# Mutating a minibinder against a RimJ/RimL family N-acetyltransferase

The target was a RimJ/RimL family protein N-acetyltransferase, or possibly one domain of it, and the binder was a 66-residue miniprotein.

Target sequence: MSLHPSDILTSRLALIALTPESVLIEQSAGGDYRRFGERIGCTIHREWPPIHWEPHVFDFFLKQFREHPDQVGWNRYVALPQPDGTRTLIGSLGAFSKNDPPGTCEIGYGILPSFEGQGFATEGTQALIEFLRSDGRVASIIAHTFPSLPRSIRVMEKCGLTFDGDGEEPGTIRYRLNLR

Starting binder: MESFFRASDSVYEFVRQVLEGFDDYDERRVIYRKARKRYYELKKETDEPLTFKTLADLMKEVAAEQ

Predicted starting complex, target first:
């Protein structure tokens, strides 16, 4: 058994840390998520994975574990406990260092379509931000979106991020929260 | 790996806007993944900067083949 960070708990959610083992199991699943679900203690919803959770993301996470071992717990599965005592995997969220300037990280999150519109993205992201604040190494948090996406903008604003100009990609915009 | 595809539900909303004629999440996901594969192959073959417009055009091409 490998040790890993404890779940982050919110009023409705558990944020379960990604591990090298859970990433490798998911990467090799081939659409059969039984072992992945057992590994992370979740029922895997039929909509999994989120649309932005593409195969190359697994290599990115494995690289992150190698290059930033002190950032274990920065990327998490979003689980929703159910009345029957199980918990359903409903999304993912996380942060990555940008290194320009040092202490800046970028956050991302995604909630499966069946669970949208219930405040889960905001609730989970707020908890991630407080986790990053307590880390002590993060001075600033950024996120990117499109100006035509009011729901995405609203989540960022509810989490305390404010507009910070044009994003890294043409046509995107950046939001920022300074923690120091 | 390019971090712009990690920004929140923005990727899903972007896909919804590009693929307005497709209501099913699984169908949109198939189209998006095929387009992303073509996007990566194109990136290996060119020094030209690729953008979200490039990806949107690829999604429309894939969708037209359905």
């Amino acid at each position: 058994m490998s040790l890993h960070p404890s779940d982050i708990l919110t009023s409705r959610l558990a944020l379960i840390a990604l591990t090298p083992e859970s990433v490798l199991i998911e990467q090799s699943a081939g659409g059969d998520y039984r072992r992945f679900g057992e590994r992370i203690g979740c029922t895997i919803h039929r909509e999994w994975p989120p649309i932005h959770w593409e195969p190359h993301v697994f290599d990115f996470f494995l690289k992150q574990f190698r290059e930033h071992p002190d950032q274990v717990g920065w990327n998490r599965y979003v689980a929703l406990p159910q009345p029957d005592g199980t918990r359903t995997l409903i999304g993912s969220l996380g942060a990555f260092s940008k290194n320009d300037p040092p202490g800046t990280c970028e956050i991302g999150y995604g909630i499966l379509p069946s669970f949208e519109g219930q405040g889960f993205a905001t609730e989970g992201t707020q908890a991630l931000i407080e986790f990053l604040r307590s880390d002590g190494r993060v001075a600033s948090i950024i996120a990117h979106t499109f100006p035509s996406l009011p729901r995405s903008i609203r989540v960022m604003e509810k989490c305390g991020l404010t507009f910070d100009g044009d994003g890294e990609e043409p046509g995107t915009i950046r939001y920022r929260l300074n923690l120091r | 790996m390019e971090s712009f595809f990690r920004a929140s539900d923005s990727v899903y909303e972007f896909v919804r806007q590009v693929l307005e004629g497709f209501d099913d999440y699984d169908e949109r996901r198939v189209i998006y993944r095929k387009a992303r594969k073509r996007y990566y192959e194109l990136k290996k073959e060119t020094d030209e900067p690729l953008t979200f417009k490039t990806l949107a055009d690829l999604m429309k091409e894939v969708a037209a083949e359905q």

The site included a target loop around I51, strand residues around Y109, and a stretch containing the hydrophobic F146 and L149, with charged residues such as E54, E116 and R151 also exposed to the binder. All structures and outcomes here were computed predictions, and binding was never measured. Each trial mutated the best design up to that point, called the parent sequence.

Trial 1. The mutation was F to V at position 52, in binder helix 3, where the ring had rested against target F146, E169 and T172. The variant ranked about the same as the parent sequence and was set aside. Valine touched target F146 and G171, suggesting that a smaller side chain sufficed.

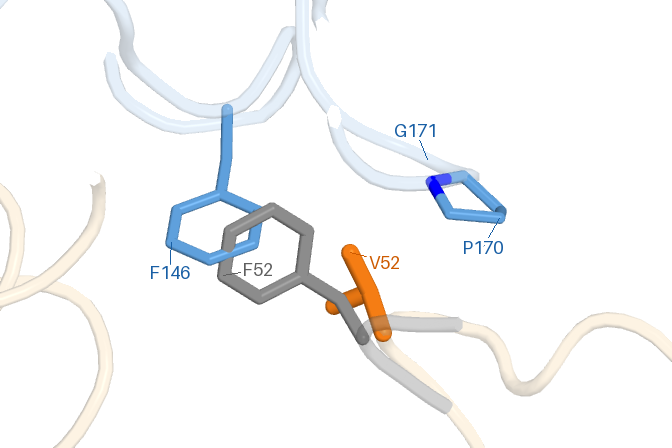
F to V at position 52 near target F146, P170 and G171, with the old binder laid onto the new pose (old side chain gray, new orange, target residues blue). Only one of the repeated predictions is pictured each time, with dashes for its possible hydrogen bonds; a bond that most other predictions lack is treated as absent in the text.

Trial 2. In helix 1, F to Q at position 14 replaced another ring lying against target F146. This was expected to reduce affinity and was not kept. The binder could not be placed reliably, perhaps because a polar amide was a poor substitute for aromatic packing.

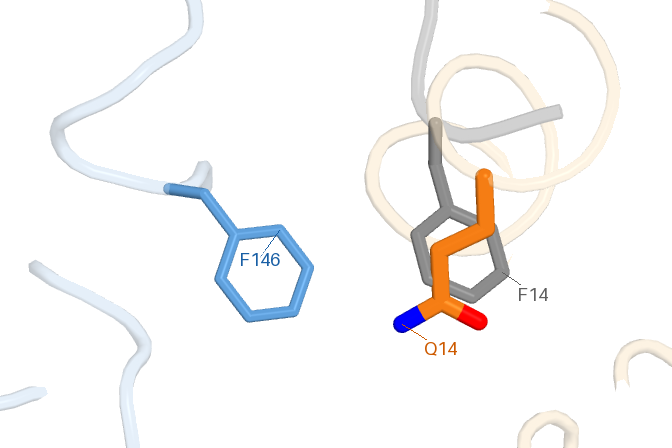
F to Q at position 14, beside target F146.

Trial 3. Helix 1 received F to S at position 14, R to M at position 16 and Q to N at position 17. The old residues had, respectively, touched target F146, formed a salt bridge with E116 and hydrogen-bonded to S148. The variant ranked worse and was dropped. Its placement was uncertain; losing the ring again may have mattered, but the effects could not be separated.

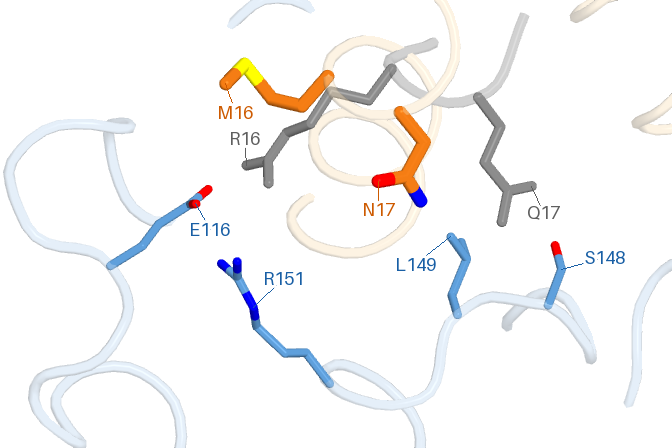
R to M at position 16 and Q to N at position 17, with target E116, S148, L149 and R151.

Trial 4. Q to L at position 17 replaced the amide that hydrogen-bonded to target S148. Predicted affinity was essentially unchanged, so the parent sequence stayed. Leucine found no steady partner, but binder S3 gained contacts with target H144 and E168, and binder S8 with target Y109. The lost bonds were apparently dispensable or compensated.

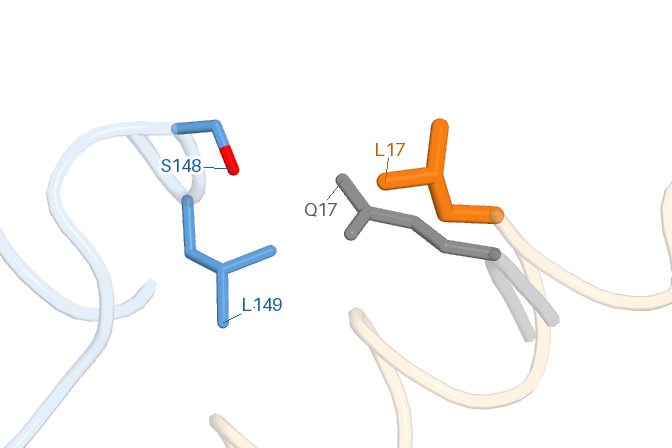
Q to L at position 17, near target S148 and L149.

Trial 5. Y to L at position 12 altered a helix 1 residue nestled against target I51 and P113. The result was expected to be a stronger binder and became the parent sequence. Leucine kept only the I51 contact, and binder Y40 left target H56. A compact aliphatic group may have fitted better, though the contacts alone did not explain the gain.

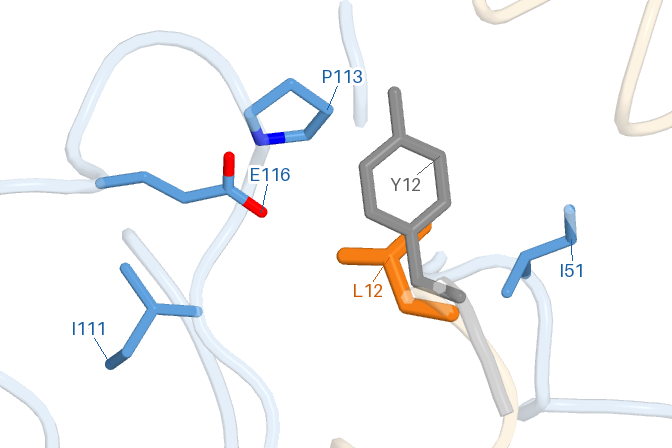
Y to L at position 12, with target I51, I111, P113 and E116.

Trial 6. The mutation was D to I at position 9, in helix 1. Aspartate had touched target Y109, bonded to it backbone to backbone, and sat near the like-charged target E116. The ranking hardly moved, and aspartate was retained. Isoleucine preserved the Y109 interactions, plausibly because backbone bonding needs no particular side chain; removing the charge brought no evident benefit.

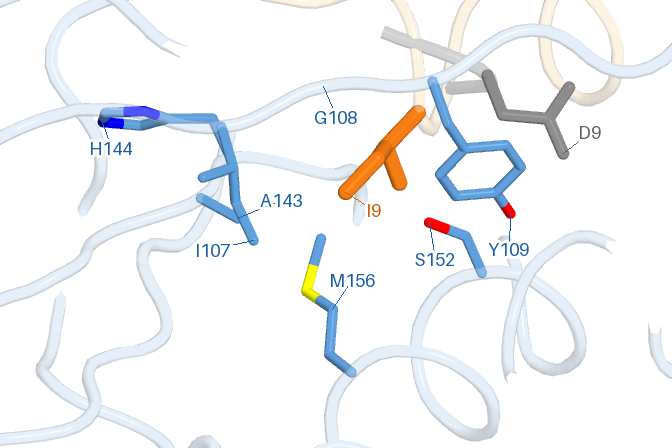
D to I at position 9, with target residues including G108, Y109 and S152.

Trial 7. R to M at position 6, in the N-terminal loop, accompanied Y to N at position 32 and R to M at position 33, in helix 2. Binder R6 had touched target F60, binder Y32 had contacted target I51 and hydrogen-bonded to E54, and binder R33 had bonded to the target W53 backbone. The combination was expected to be a weaker binder and was discarded. No dependable pose emerged, possibly because helix 2 lost hydrogen-bonding partners.

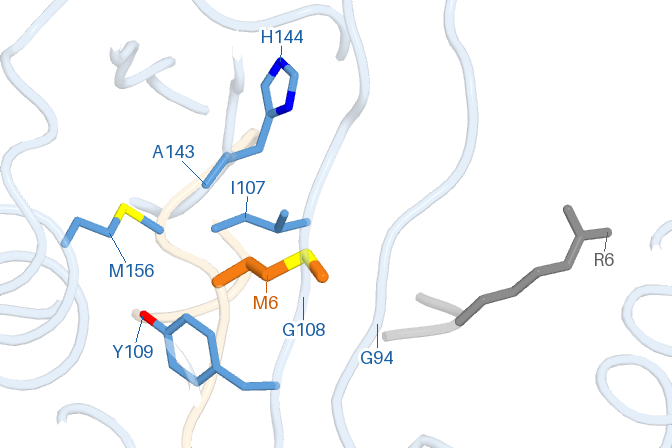
R to M at position 6, laid onto the earlier pose, with target residues including G108, Y109 and H144.

Trial 8. This trial combined R to K at position 6 with V to L at position 11 and V to D at position 15, both in helix 1. The old residues had contacted target F60, H52 and I51, respectively. The variant ranked far worse and was dropped. Its position on the target was unresolved. Placing a charge against hydrophobic I51 was a plausible cause, though not tested alone.

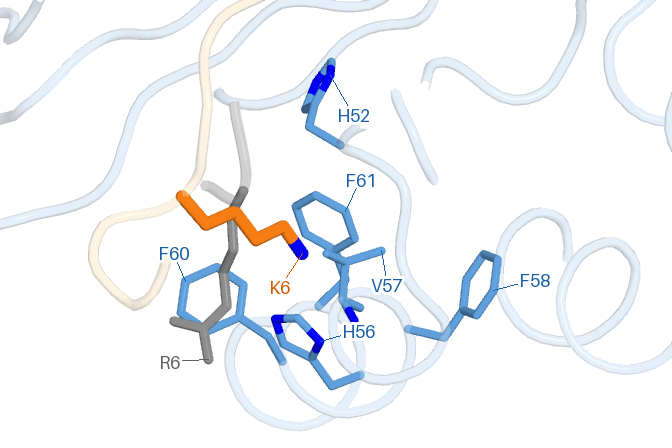
R to K at position 6, laid onto the earlier pose, with target residues including H52, V57 and F60.

Trial 9. The mutations were F to S at position 5, E to W at position 13 and R to N at position 33. The loop phenylalanine had grazed target H52, the helix 1 glutamate had touched target L149 and formed a salt bridge with R151, and the arginine had bonded to the target W53 backbone. Together they were expected to reduce affinity greatly, and none was kept. Without a reliable complex, the cause remained open.

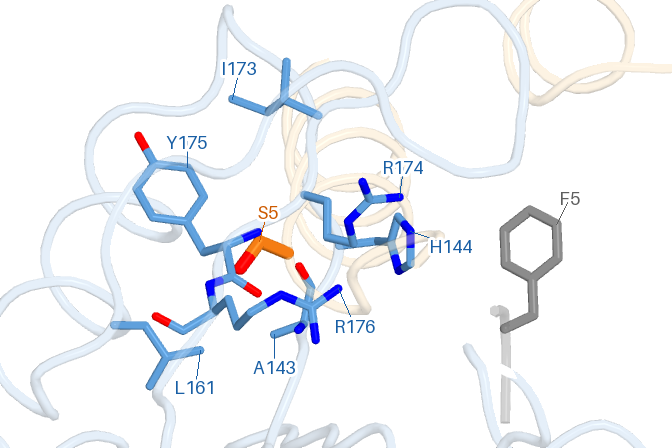
F to S at position 5, laid onto the earlier pose, with target residues including H144, I173 and Y175.

Trial 10. R to M at position 6 was tried alone, replacing the arginine against target F60. It ranked about level with the parent sequence and was not adopted. Methionine lay against target V57 and F60, a reasonable hydrophobic match. This tolerance implicated the helix 2 mutations in trial 7.

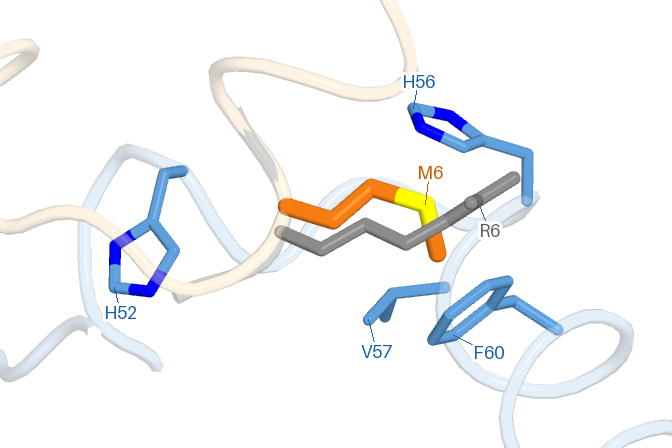
R to M at position 6, with target H52, H56, V57 and F60.

Trial 11. R to L at position 33 replaced only the arginine bonded to the target W53 backbone. The variant was expected to be a far weaker binder and was rejected. It had no well-defined pose. Since variants carrying methionine or asparagine here had also ranked worse, the position probably needed arginine's combination of reach, charge and hydrogen-bond donors.

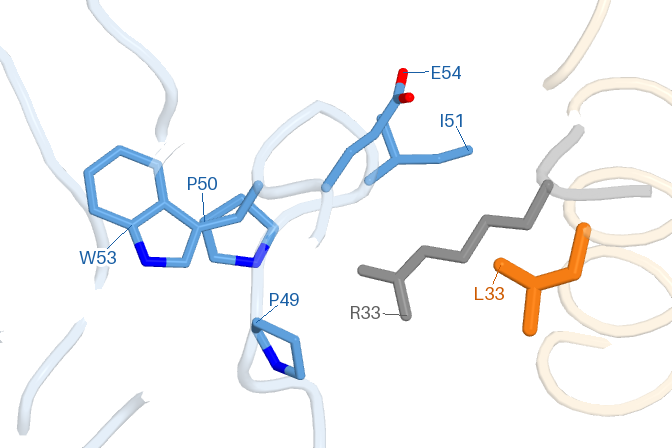
R to L at position 33, laid onto the earlier pose, with target P49, P50, I51, W53 and E54.

Trial 12. A to N at position 7 enlarged a loop residue that had only brushed target G108 and Y109. The mutation was expected to enhance affinity and entered the parent sequence. Asparagine settled against both, while binder V11 reached target I51 and binder F14 reached target L149. Closer packing may have outweighed losses that included the salt bridge from binder E13 to target R151.

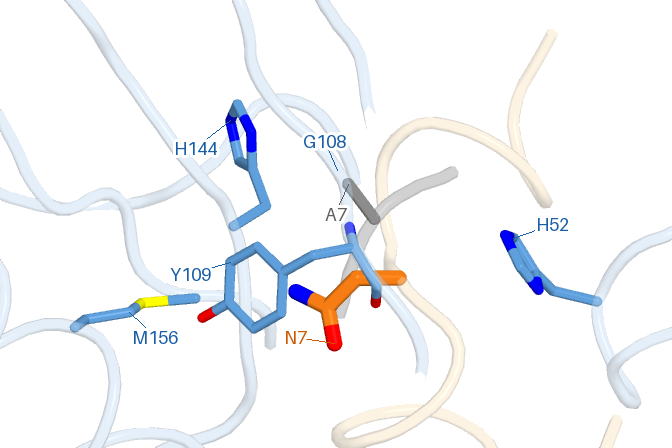
A to N at position 7, with the old binder laid onto the new pose, near target residues including G108 and Y109.

Trial 13. R to M at position 6 joined S to G at position 8, in helix 1, and R to K at position 29, in helix 2. Binder R6 by now lacked a steady partner, and binder S8 touched target H52 and bonded to the Y109 backbone. Binder R29 touched target I51 and bonded to the E47 and P49 backbones. The set ranked better and was carried forward. Methionine met target F60 and F96, glycine kept the backbone bond, and lysine reproduced arginine's contacts. The new packing may have helped, but methionine alone had been neutral earlier, so no single mutation earned the credit.

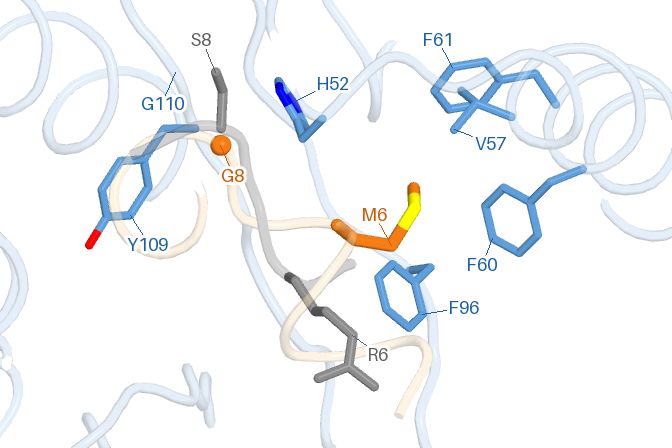
R to M at position 6 and S to G at position 8, with the old binder laid onto the new pose, near target residues including F60, F96 and Y109.

Trial 14. M to A at position 1 and F to L at position 5, in the loop, came with R to P at position 36, in helix 2. The old residues had, respectively, contacted target E169, skimmed H52 and formed a salt bridge with E54. This variant ranked far worse and was discarded. Its pose was uncertain; proline could have both removed the salt bridge and distorted the helix, although its effect was not isolated.

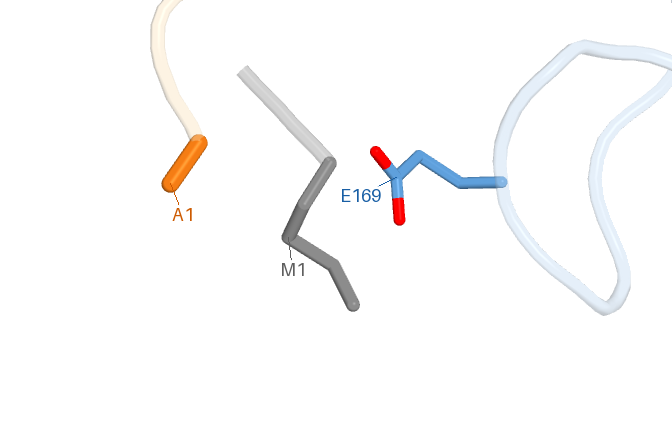
M to A at position 1, beside target E169.

Trial 15. R to L at position 28 and E to A at position 41, in helix 2, accompanied F to P at position 52. The arginine had lightly touched target I51, the glutamate had no steady target partner, and the phenylalanine had rested on target F146. Expected to be a stronger binder, this variant became the parent sequence. Leucine and alanine stayed peripheral, while proline touched target F146 and G171. Binder D9 and Q17 gained hydrogen bonds to target I111 and S148, respectively. Proline often suits the start of a helix, as here, but any of the mutations might have contributed.

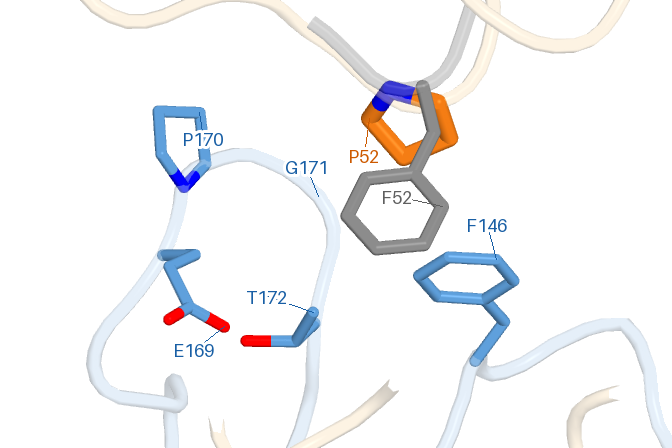
F to P at position 52, with target F146, E169, P170, G171 and T172.

The best design came from trial 15 and ranked far better than the start, with a confidently predicted interface. Its new residues were M6, N7, G8, L12, L28, K29, A41 and P52.

Final binder: MESFFMNGDSVLEFVRQVLEGFDDYDELKVIYRKARKRYYALKKETDEPLTPKTLADLMKEVAAEQ

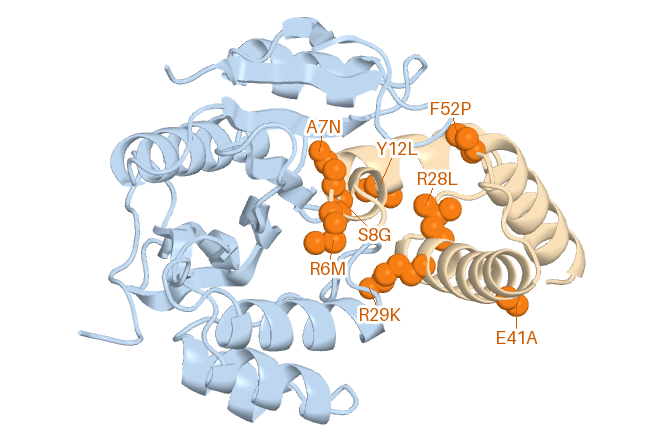
The whole final complex, with the target pale blue, the binder pale orange and side chains that differ from the start as orange spheres.

Overall, the predictions favored hydrophobic binder residues around target I51 (L12, V15, Y25 and Y32) and an aromatic ring at position 14 against target F146. Binder positions 8 and 9 paired with the target Y109 backbone, with asparagine preferred to alanine beside them at position 7. Along helix 2, the favored design used long, positive side chains: K29 and especially R33 for the target loop's backbone, and R36 for target E54. Binder positions 6, 9, 17 and 52 tolerated nonpolar replacements. The predictions argued against replacing binder R33 or making position 14 polar and, less certainly because these came with other mutations, against a charge at position 15 or a proline within helix 2.